A nanobody against sesame 1-aminocyclopropane-1-carboxylate oxidase 11

The surface covered by this nanobody consisted of a helical stretch near the target's C-terminus, together with neighboring loops and a small patch of strand. The target was 1-aminocyclopropane-1-carboxylate oxidase 11 from Sesamum. Nothing was measured experimentally; every structure and binding effect was a computational prediction.

Target sequence: MPRHNECFKIKTFYSVQHSSCSTASSSDGRRNRCLSRDSTVEYSNHAKILGKTLLELLSEALGLSPDHLNSMECSKGHQFSCHYYPACPEPQLTLGATKHSDPGFLAILLQNQIGGLQVLYQDQWVNIEPIPGGLVVNIGDLLQLVSNGRFISSKHRVIANSIGPRISVACFFSGPIREVKTYGPIKELISEENPAKYRDLLLTEYLGRFLKTGLDDENWGIDYYKL

Starting nanobody: QVQLVESGGGLVQAGGSLRLSCAASGSTFSDMTMGWYRQAPGKERELVAAIGGNGVIKYYADSVKGRFTISRDNAKNTVYLQMNSLKPEDTAVYYCAARDLVLNIRYWGQGTQVTVSS

Predicted starting complex, target first:
Amino acid sequence: MPRHNECFKIKTFYSVQHSSCSTASSSDGRRNRCLSRDSTVEYSNHAKILGKTLLELLSEALGLSPDHLNSMECSKGHQFSCHYYPACPEPQLTLGATKHSDPGFLAILLQNQIGGLQVLYQDQWVNIEPIPGGLVVNIGDLLQLVSNGRFISSKHRVIANSIGPRISVACFFSGPIREVKTYGPIKELISEENPAKYRDLLLTEYLGRFLKTGLDDENWGIDYYKL
Amino acid sequence: QVQLVESGGGLVQAGGSLRLSCAASGSTFSDMTMGWYRQAPGKERELVAAIGGNGVIKYYADSVKGRFTISRDNAKNTVYLQMNSLKPEDTAVYYCAARDLVLNIRYWGQGTQVTVSS
């Protein structure tokens, strides 16, 4: 369904391998959003290290050895994405990003202070206020699956804002998408009292179904794999 | 703005093959999920195949699995649909589509007719 407002979005994006400065113009004028190649590579490397560390902590939270989730290759498949949301003249009529959950294991988000990120909690949208110097860490669908539901991948969205621009940099950990890899609930977490809640999935088939959701239908996701 | 132009449609006998191409203009092609939809007369438009930005993750509708192959060439800003073992029920207008999930914008081509005769 087409959106109801006249908000125009200009996306600035670049390849990490050949970091480039790109600027986008809007009817409101221009803003310099250039990221240097060296700064982008440096941030990406720090985000990779942080992702591995977070997975160690999440493994311990499940009562597993610290290297468990990393040994399952949950920190592979890094994808770096930079987003720009210009000020929206009629923000009440649209969203900057629609409701979704993240398909991979983990997302680490750096955002400026405009805000607009919301998570769905108990059927209510809760604002995630920017913390100066802080990062947002989102649990993805695959962590929900391998943890047998101990971790929850929240639906989230980005609201439009009449004040802008909103700028964010995300690092996604999707697993080894170039390989044949199956994920399912970690066996050490399964018992007669806590049976598997999900069937095993093939990573590339799961991510392919997520592409369909992104083009056609939002009802596809990890729930497809629930037992 | 992203513009999509399809080519490669035409008339083919059942069992034959066609290759559709979709040339994209715009600076964000490698970031976008690309897809092919089709619409037969009197039917709703349906997603046939999709491919992620890096070309690794793919989706196929059950009706075309094993017969159709989606691919992309990011250097040429082009997505392809190789259609083999064509059947009369594959007759439709085929549309190239692109989606930027962050902007929640879909872009559509004009469509190309594929007709499979028995």

Numbering ran sequentially along each chain, without an antibody scheme. All mutations were in the nanobody, and each design was built on and compared with the best so far, called the parent sequence.

1. With I57->F + Y59->R, predicted binding was far weaker. In the parent's CDR2, I57 lay against target I177, T204, L207 and L211, while Y59 covered target G208 and K212. The variant could not be placed reliably. Phenylalanine may have crowded the hydrophobic patch, or arginine may have been repelled by target K212.

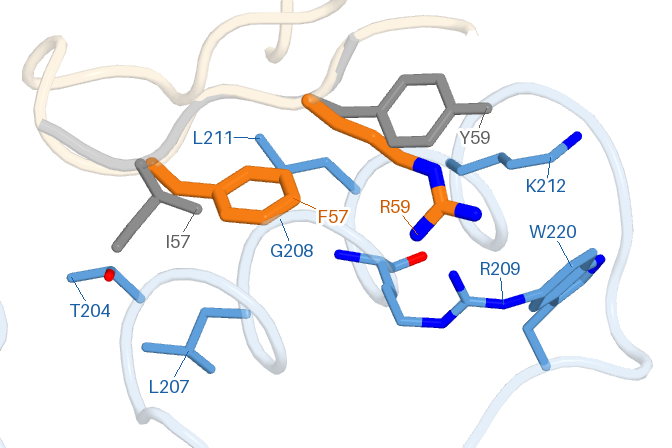
I57->F + Y59->R overlaid on the parent's pose, with old side chains gray, new ones orange, and target residues including L207, L211 and K212 blue. Here and below, any dashes link polar atoms that lie close in one sampled model; a bond that most other predictions lack is treated as absent in the text.

2. I105->P ranked far higher and entered the parent sequence. Neither residue at this CDR3 position kept a lasting contact with the target, so contacts did not explain the gain. Proline restricts the backbone and may have held the loop in a shape suited to the site.

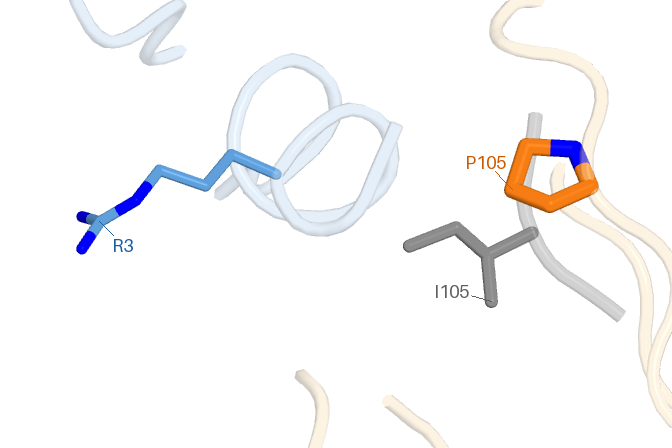
I105->P, shown with target R3.

3. V56->I + R99->K was computed to be favorable, and both mutations were kept. In CDR2, the larger isoleucine rested on target I177 and R178, as valine had. In CDR3, lysine preserved arginine's salt bridge to target D217, hydrogen bond to the target G214 backbone and contact with target L215. Nanobody N104 lost its packing against target T98. With such similar contacts, neither mutation could be singled out.

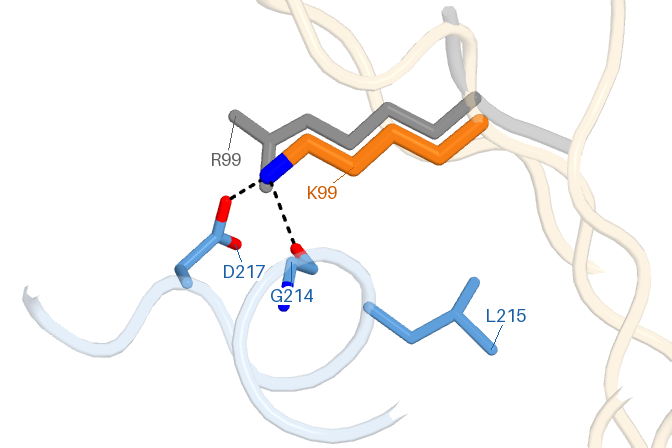
R99->K beside target G214, L215 and D217.

4. T33->N ranked far lower. The CDR1 threonine had touched target L211 and L215, whereas asparagine reached only L211. The nanobody shifted and, despite new contacts with that leucine, lost the hydrogen bonds from its Y37 to target L215 and D216 and from its K99 to target G214. Threonine's methyl group probably suited the leucines better than a polar amide.

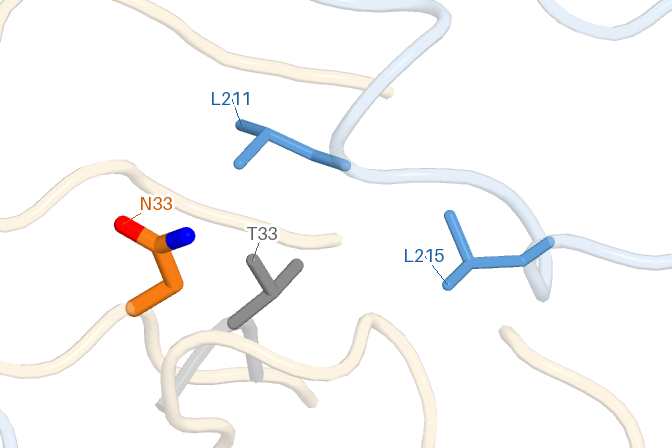
T33->N beside target L211 and L215.

5. S30->K + N54->G + Y59->R was computed to be strongly unfavorable, and no dependable pose emerged. In the parent, S30 had no stable target contact and N54 only grazed target Q17 and I177, but Y59 lay on target G208 and K212. Suspicion fell on Y59->R, shared with design 1, although it was never tested alone.

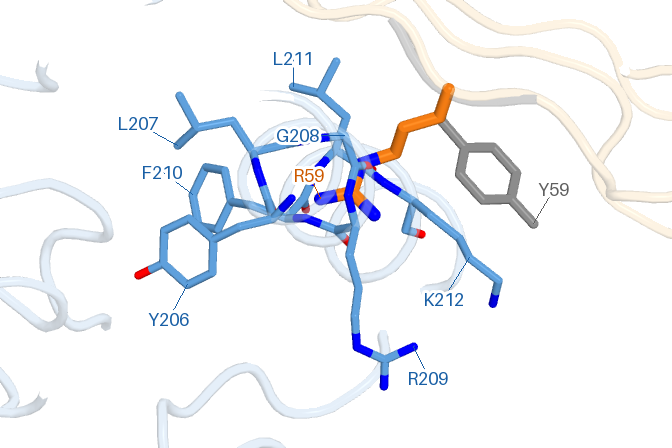
Y59->R overlaid on the parent's pose, near target G208, R209 and K212.

6. R106->K left predicted binding essentially unchanged and was not adopted. Lysine reproduced this CDR3 arginine's hydrogen bond to the target L215 backbone and its salt bridge with target D217. Either long, positively charged side chain appeared to serve.

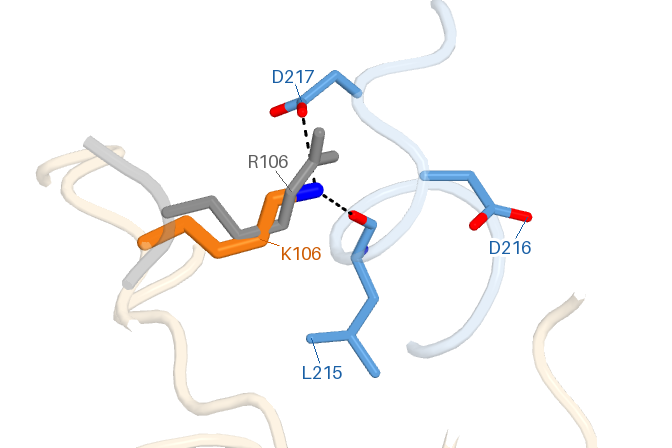
R106->K beside target L215, D216 and D217.

7. Predicted binding was stronger with M34->V + D100->L + L103->F, which became the parent sequence. Nanobody L103 had leaned on target F8; phenylalanine instead settled against target H83, Y85, G96 and A97. Nanobody position 34 still only brushed target L215, position 100 had no persistent partner before or after, and K99 lost its hydrogen bond to target G214. Aromatic packing was a plausible source of the gain, but no design isolated it.

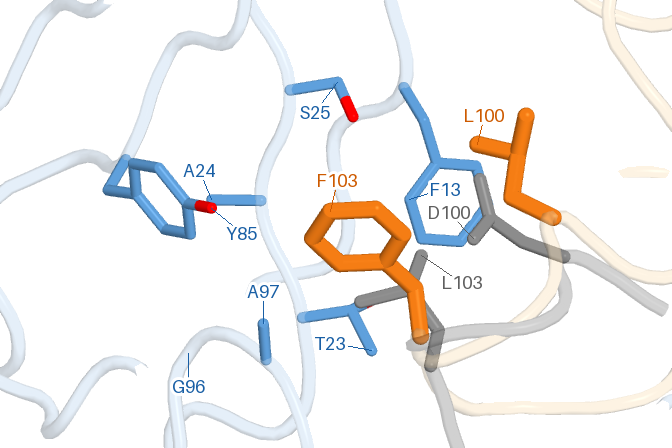
L103->F and D100->L, with target residues including Y85, G96 and A97.

8. The design carrying L101->I + R106->T + Y107->D ranked far lower. Nanobody L101 had spanned target F210, L211 and G214; in the shifted pose, isoleucine retained only F210. Threonine lost arginine's bonds to target L215 and D217, and the new aspartate merely skimmed target N5. Both the reduced hydrophobic packing and the missing charge pair could have contributed.

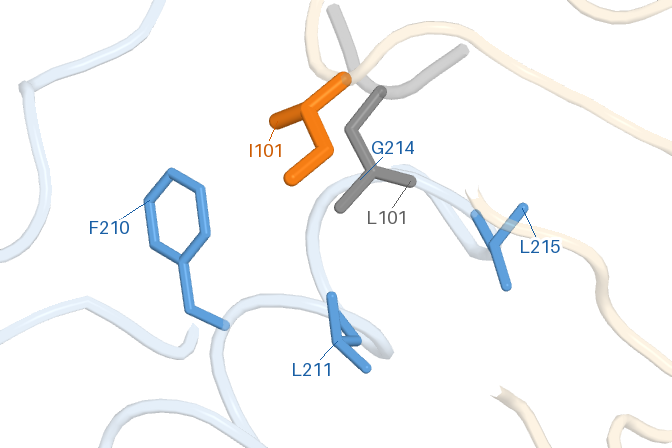
L101->I beside target F210, L211, G214 and L215.

9. K99->M + V102->G + F103->W gave much weaker predicted binding, and the nanobody moved. Uncharged methionine lay against target G214 and L215 but gave up the salt bridge to target D217. Glycine kept valine's backbone hydrogen bonds to target T98 but lost its contact with target H100. Tryptophan touched target F8 and Y85, leaving the rest of phenylalanine's patch. The effects of these losses could not be separated.

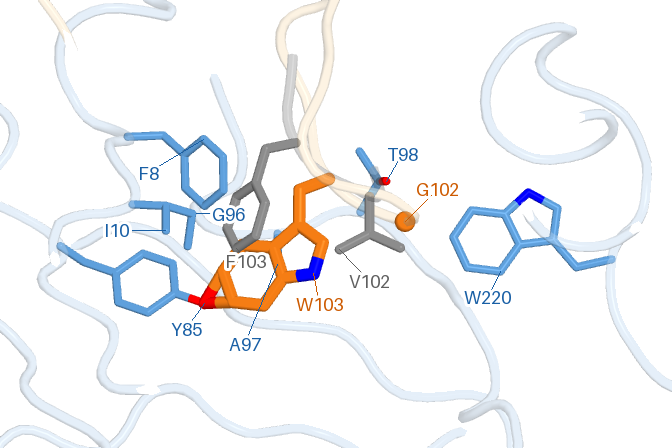
F103->W and V102->G, with target residues including F8, Y85 and T98.

10. R106->N was computed to be highly unfavorable. The short, neutral asparagine lost both the salt bridge to target D217 and the hydrogen bond to the target L215 backbone. As the pose changed, nanobody Y37 let go of target D216, and nanobody L101 left target L211 and G214. Since lysine had been tolerated, the position seemed to need reach, positive charge or both.

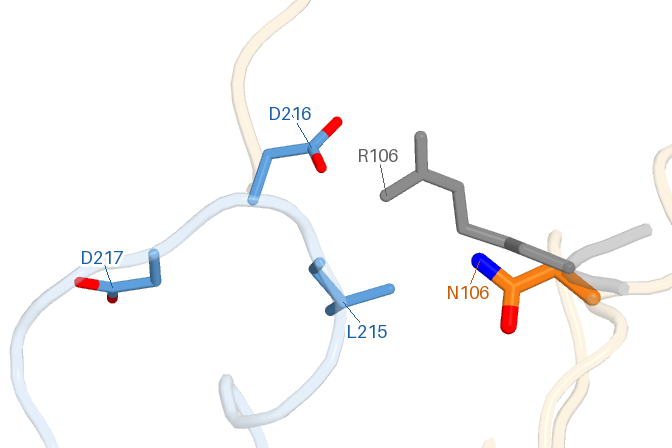
R106->N beside target L215, D216 and D217.

11. For G52->L + L100->F + V102->L, predicted binding was far weaker. In an altered pose, nanobody L52 met target L211 and nanobody F100 grazed target K9. Nanobody L102 lay against target F210, giving up valine's contact with target H100 and its backbone hydrogen bonds to target T98. The added bulk may have displaced CDR3, though which mutation was responsible remained unclear.

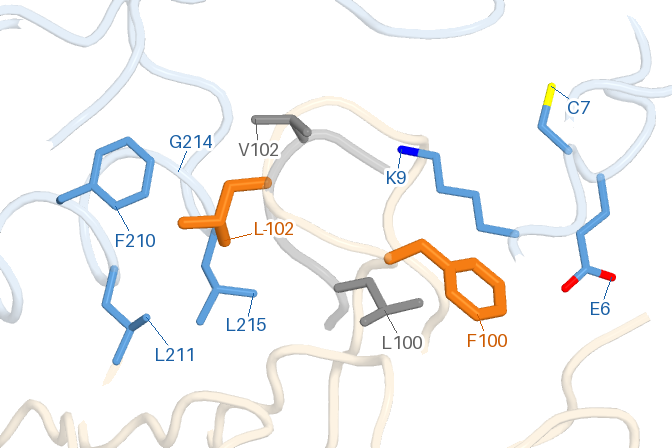
V102->L and L100->F, with target residues including K9, F210 and L211.

12. M32->N + Y107->M ranked about level with the parent sequence, which was retained. Neither position engaged the target consistently, before or after, which probably explained the tolerance. Elsewhere, nanobody K99 regained its hydrogen bond to target G214, while nanobody F103 lost touch with target G96.

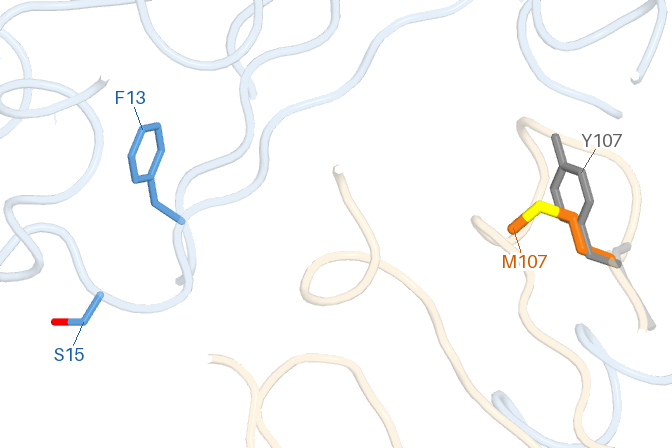
Y107->M, shown with target F13 and S15.

13. Y59->N + F103->V + Y107->A ranked much lower. Asparagine still reached target G208 and K212, and alanine, like the tyrosine it replaced, had no regular partner. Valine touched target F8 and A97 but lost target H83, Y85 and G96. The pose also moved, breaking the salt bridge between nanobody R106 and target D217. Removing either interface ring may have loosened the fit.

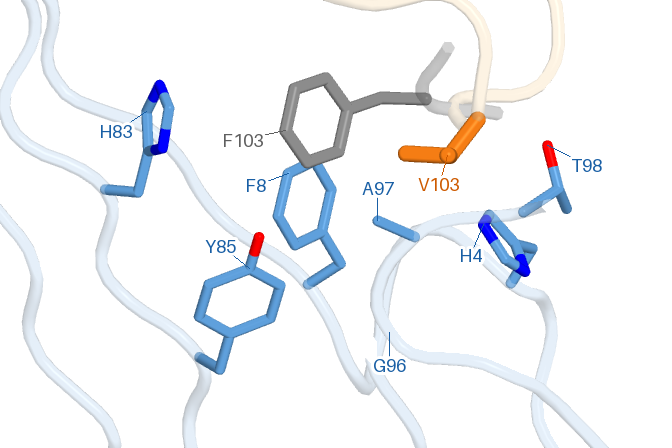
F103->V, with target residues including F8, H83, Y85 and A97.

14. S27->D + K99->R was computed to be unfavorable. The CDR1 aspartate made only glancing contact with the target's S25, S26 and S27. Arginine kept the salt bridge to target D217 and bonded to the target G214 backbone, but lacked lysine's packing against target L215. The nanobody shifted, and its L101 slipped off target L211 and G214. A preference for lysine would fit design 3 too, although neither comparison isolated it.

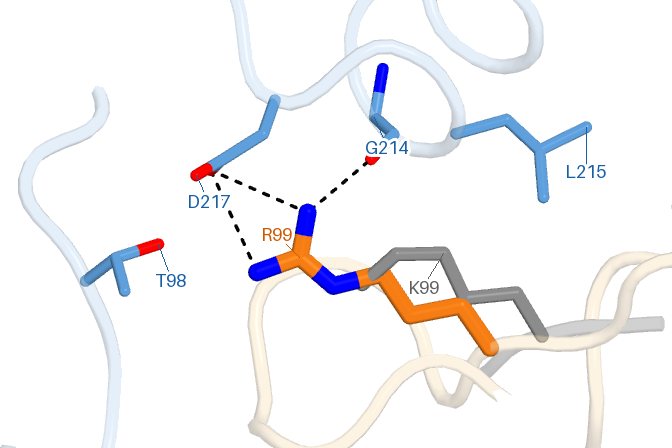
K99->R beside target T98, G214, L215 and D217.

15. Predicted binding became much weaker with K99->R + L101->T + N104->G. Arginine bonded to the target T213 backbone instead of pairing with target D217. Threonine left leucine's site on the helix for target F8 and I10, and glycine lost a faint contact with target T98. In the rearranged pose, nanobody V102 also parted from target T98 and H100. A small polar residue at position 101 may have anchored CDR3 poorly, but the other mutations could have shared the blame.

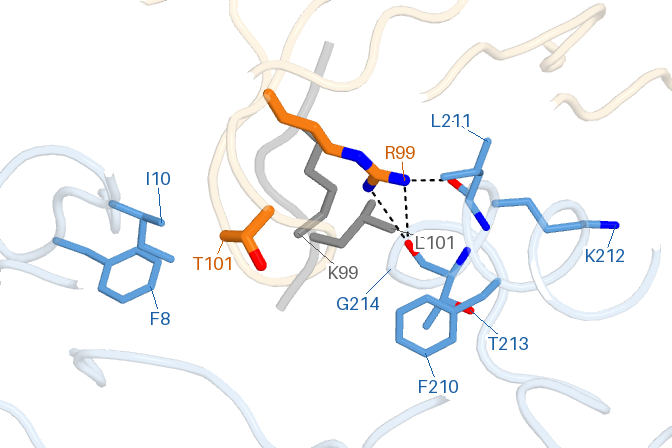
K99->R and L101->T, with target residues including F8, I10, F210 and T213.

The best overall was design 7, which ranked far higher than the start and had a confidently predicted interface. It carried M34->V + V56->I + R99->K + D100->L + L103->F + I105->P.

Final nanobody: QVQLVESGGGLVQAGGSLRLSCAASGSTFSDMTVGWYRQAPGKERELVAAIGGNGIIKYYADSVKGRFTISRDNAKNTVYLQMNSLKPEDTAVYYCAAKLLVFNPRYWGQGTQVTVSS

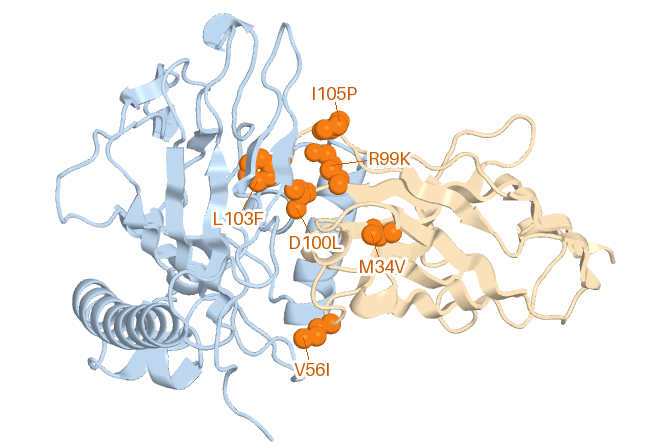
The final complex, with the target pale blue, the nanobody pale orange, and side chains that differ from the start as orange spheres.

Taken together, the predictions favored largely hydrophobic cover over the target's helical stretch around L211 and L215, supplied by nanobody T33, L47, I57, Y59 and L101, with I56 on the adjacent target loop. At the acidic end of that stretch, they favored nanobody Y37 hydrogen-bonding to target D216 and long, positive side chains facing target D217: probably lysine at 99, and arginine or lysine at 106.

In the rest of CDR3, proline at 105 was the only gain traced to a single mutation. The preferred loop also had valine at 102, touching target H100 with its backbone bonded to target T98, and phenylalanine at 103 against target H83 and Y85. The predictions argued directly against asparagine at nanobody positions 33 and 106. Less certainly, because the mutations came in groups, they argued against extra bulk at 52, 57 or 102, removing the charge at 99, and replacing Y59, L101 or F103.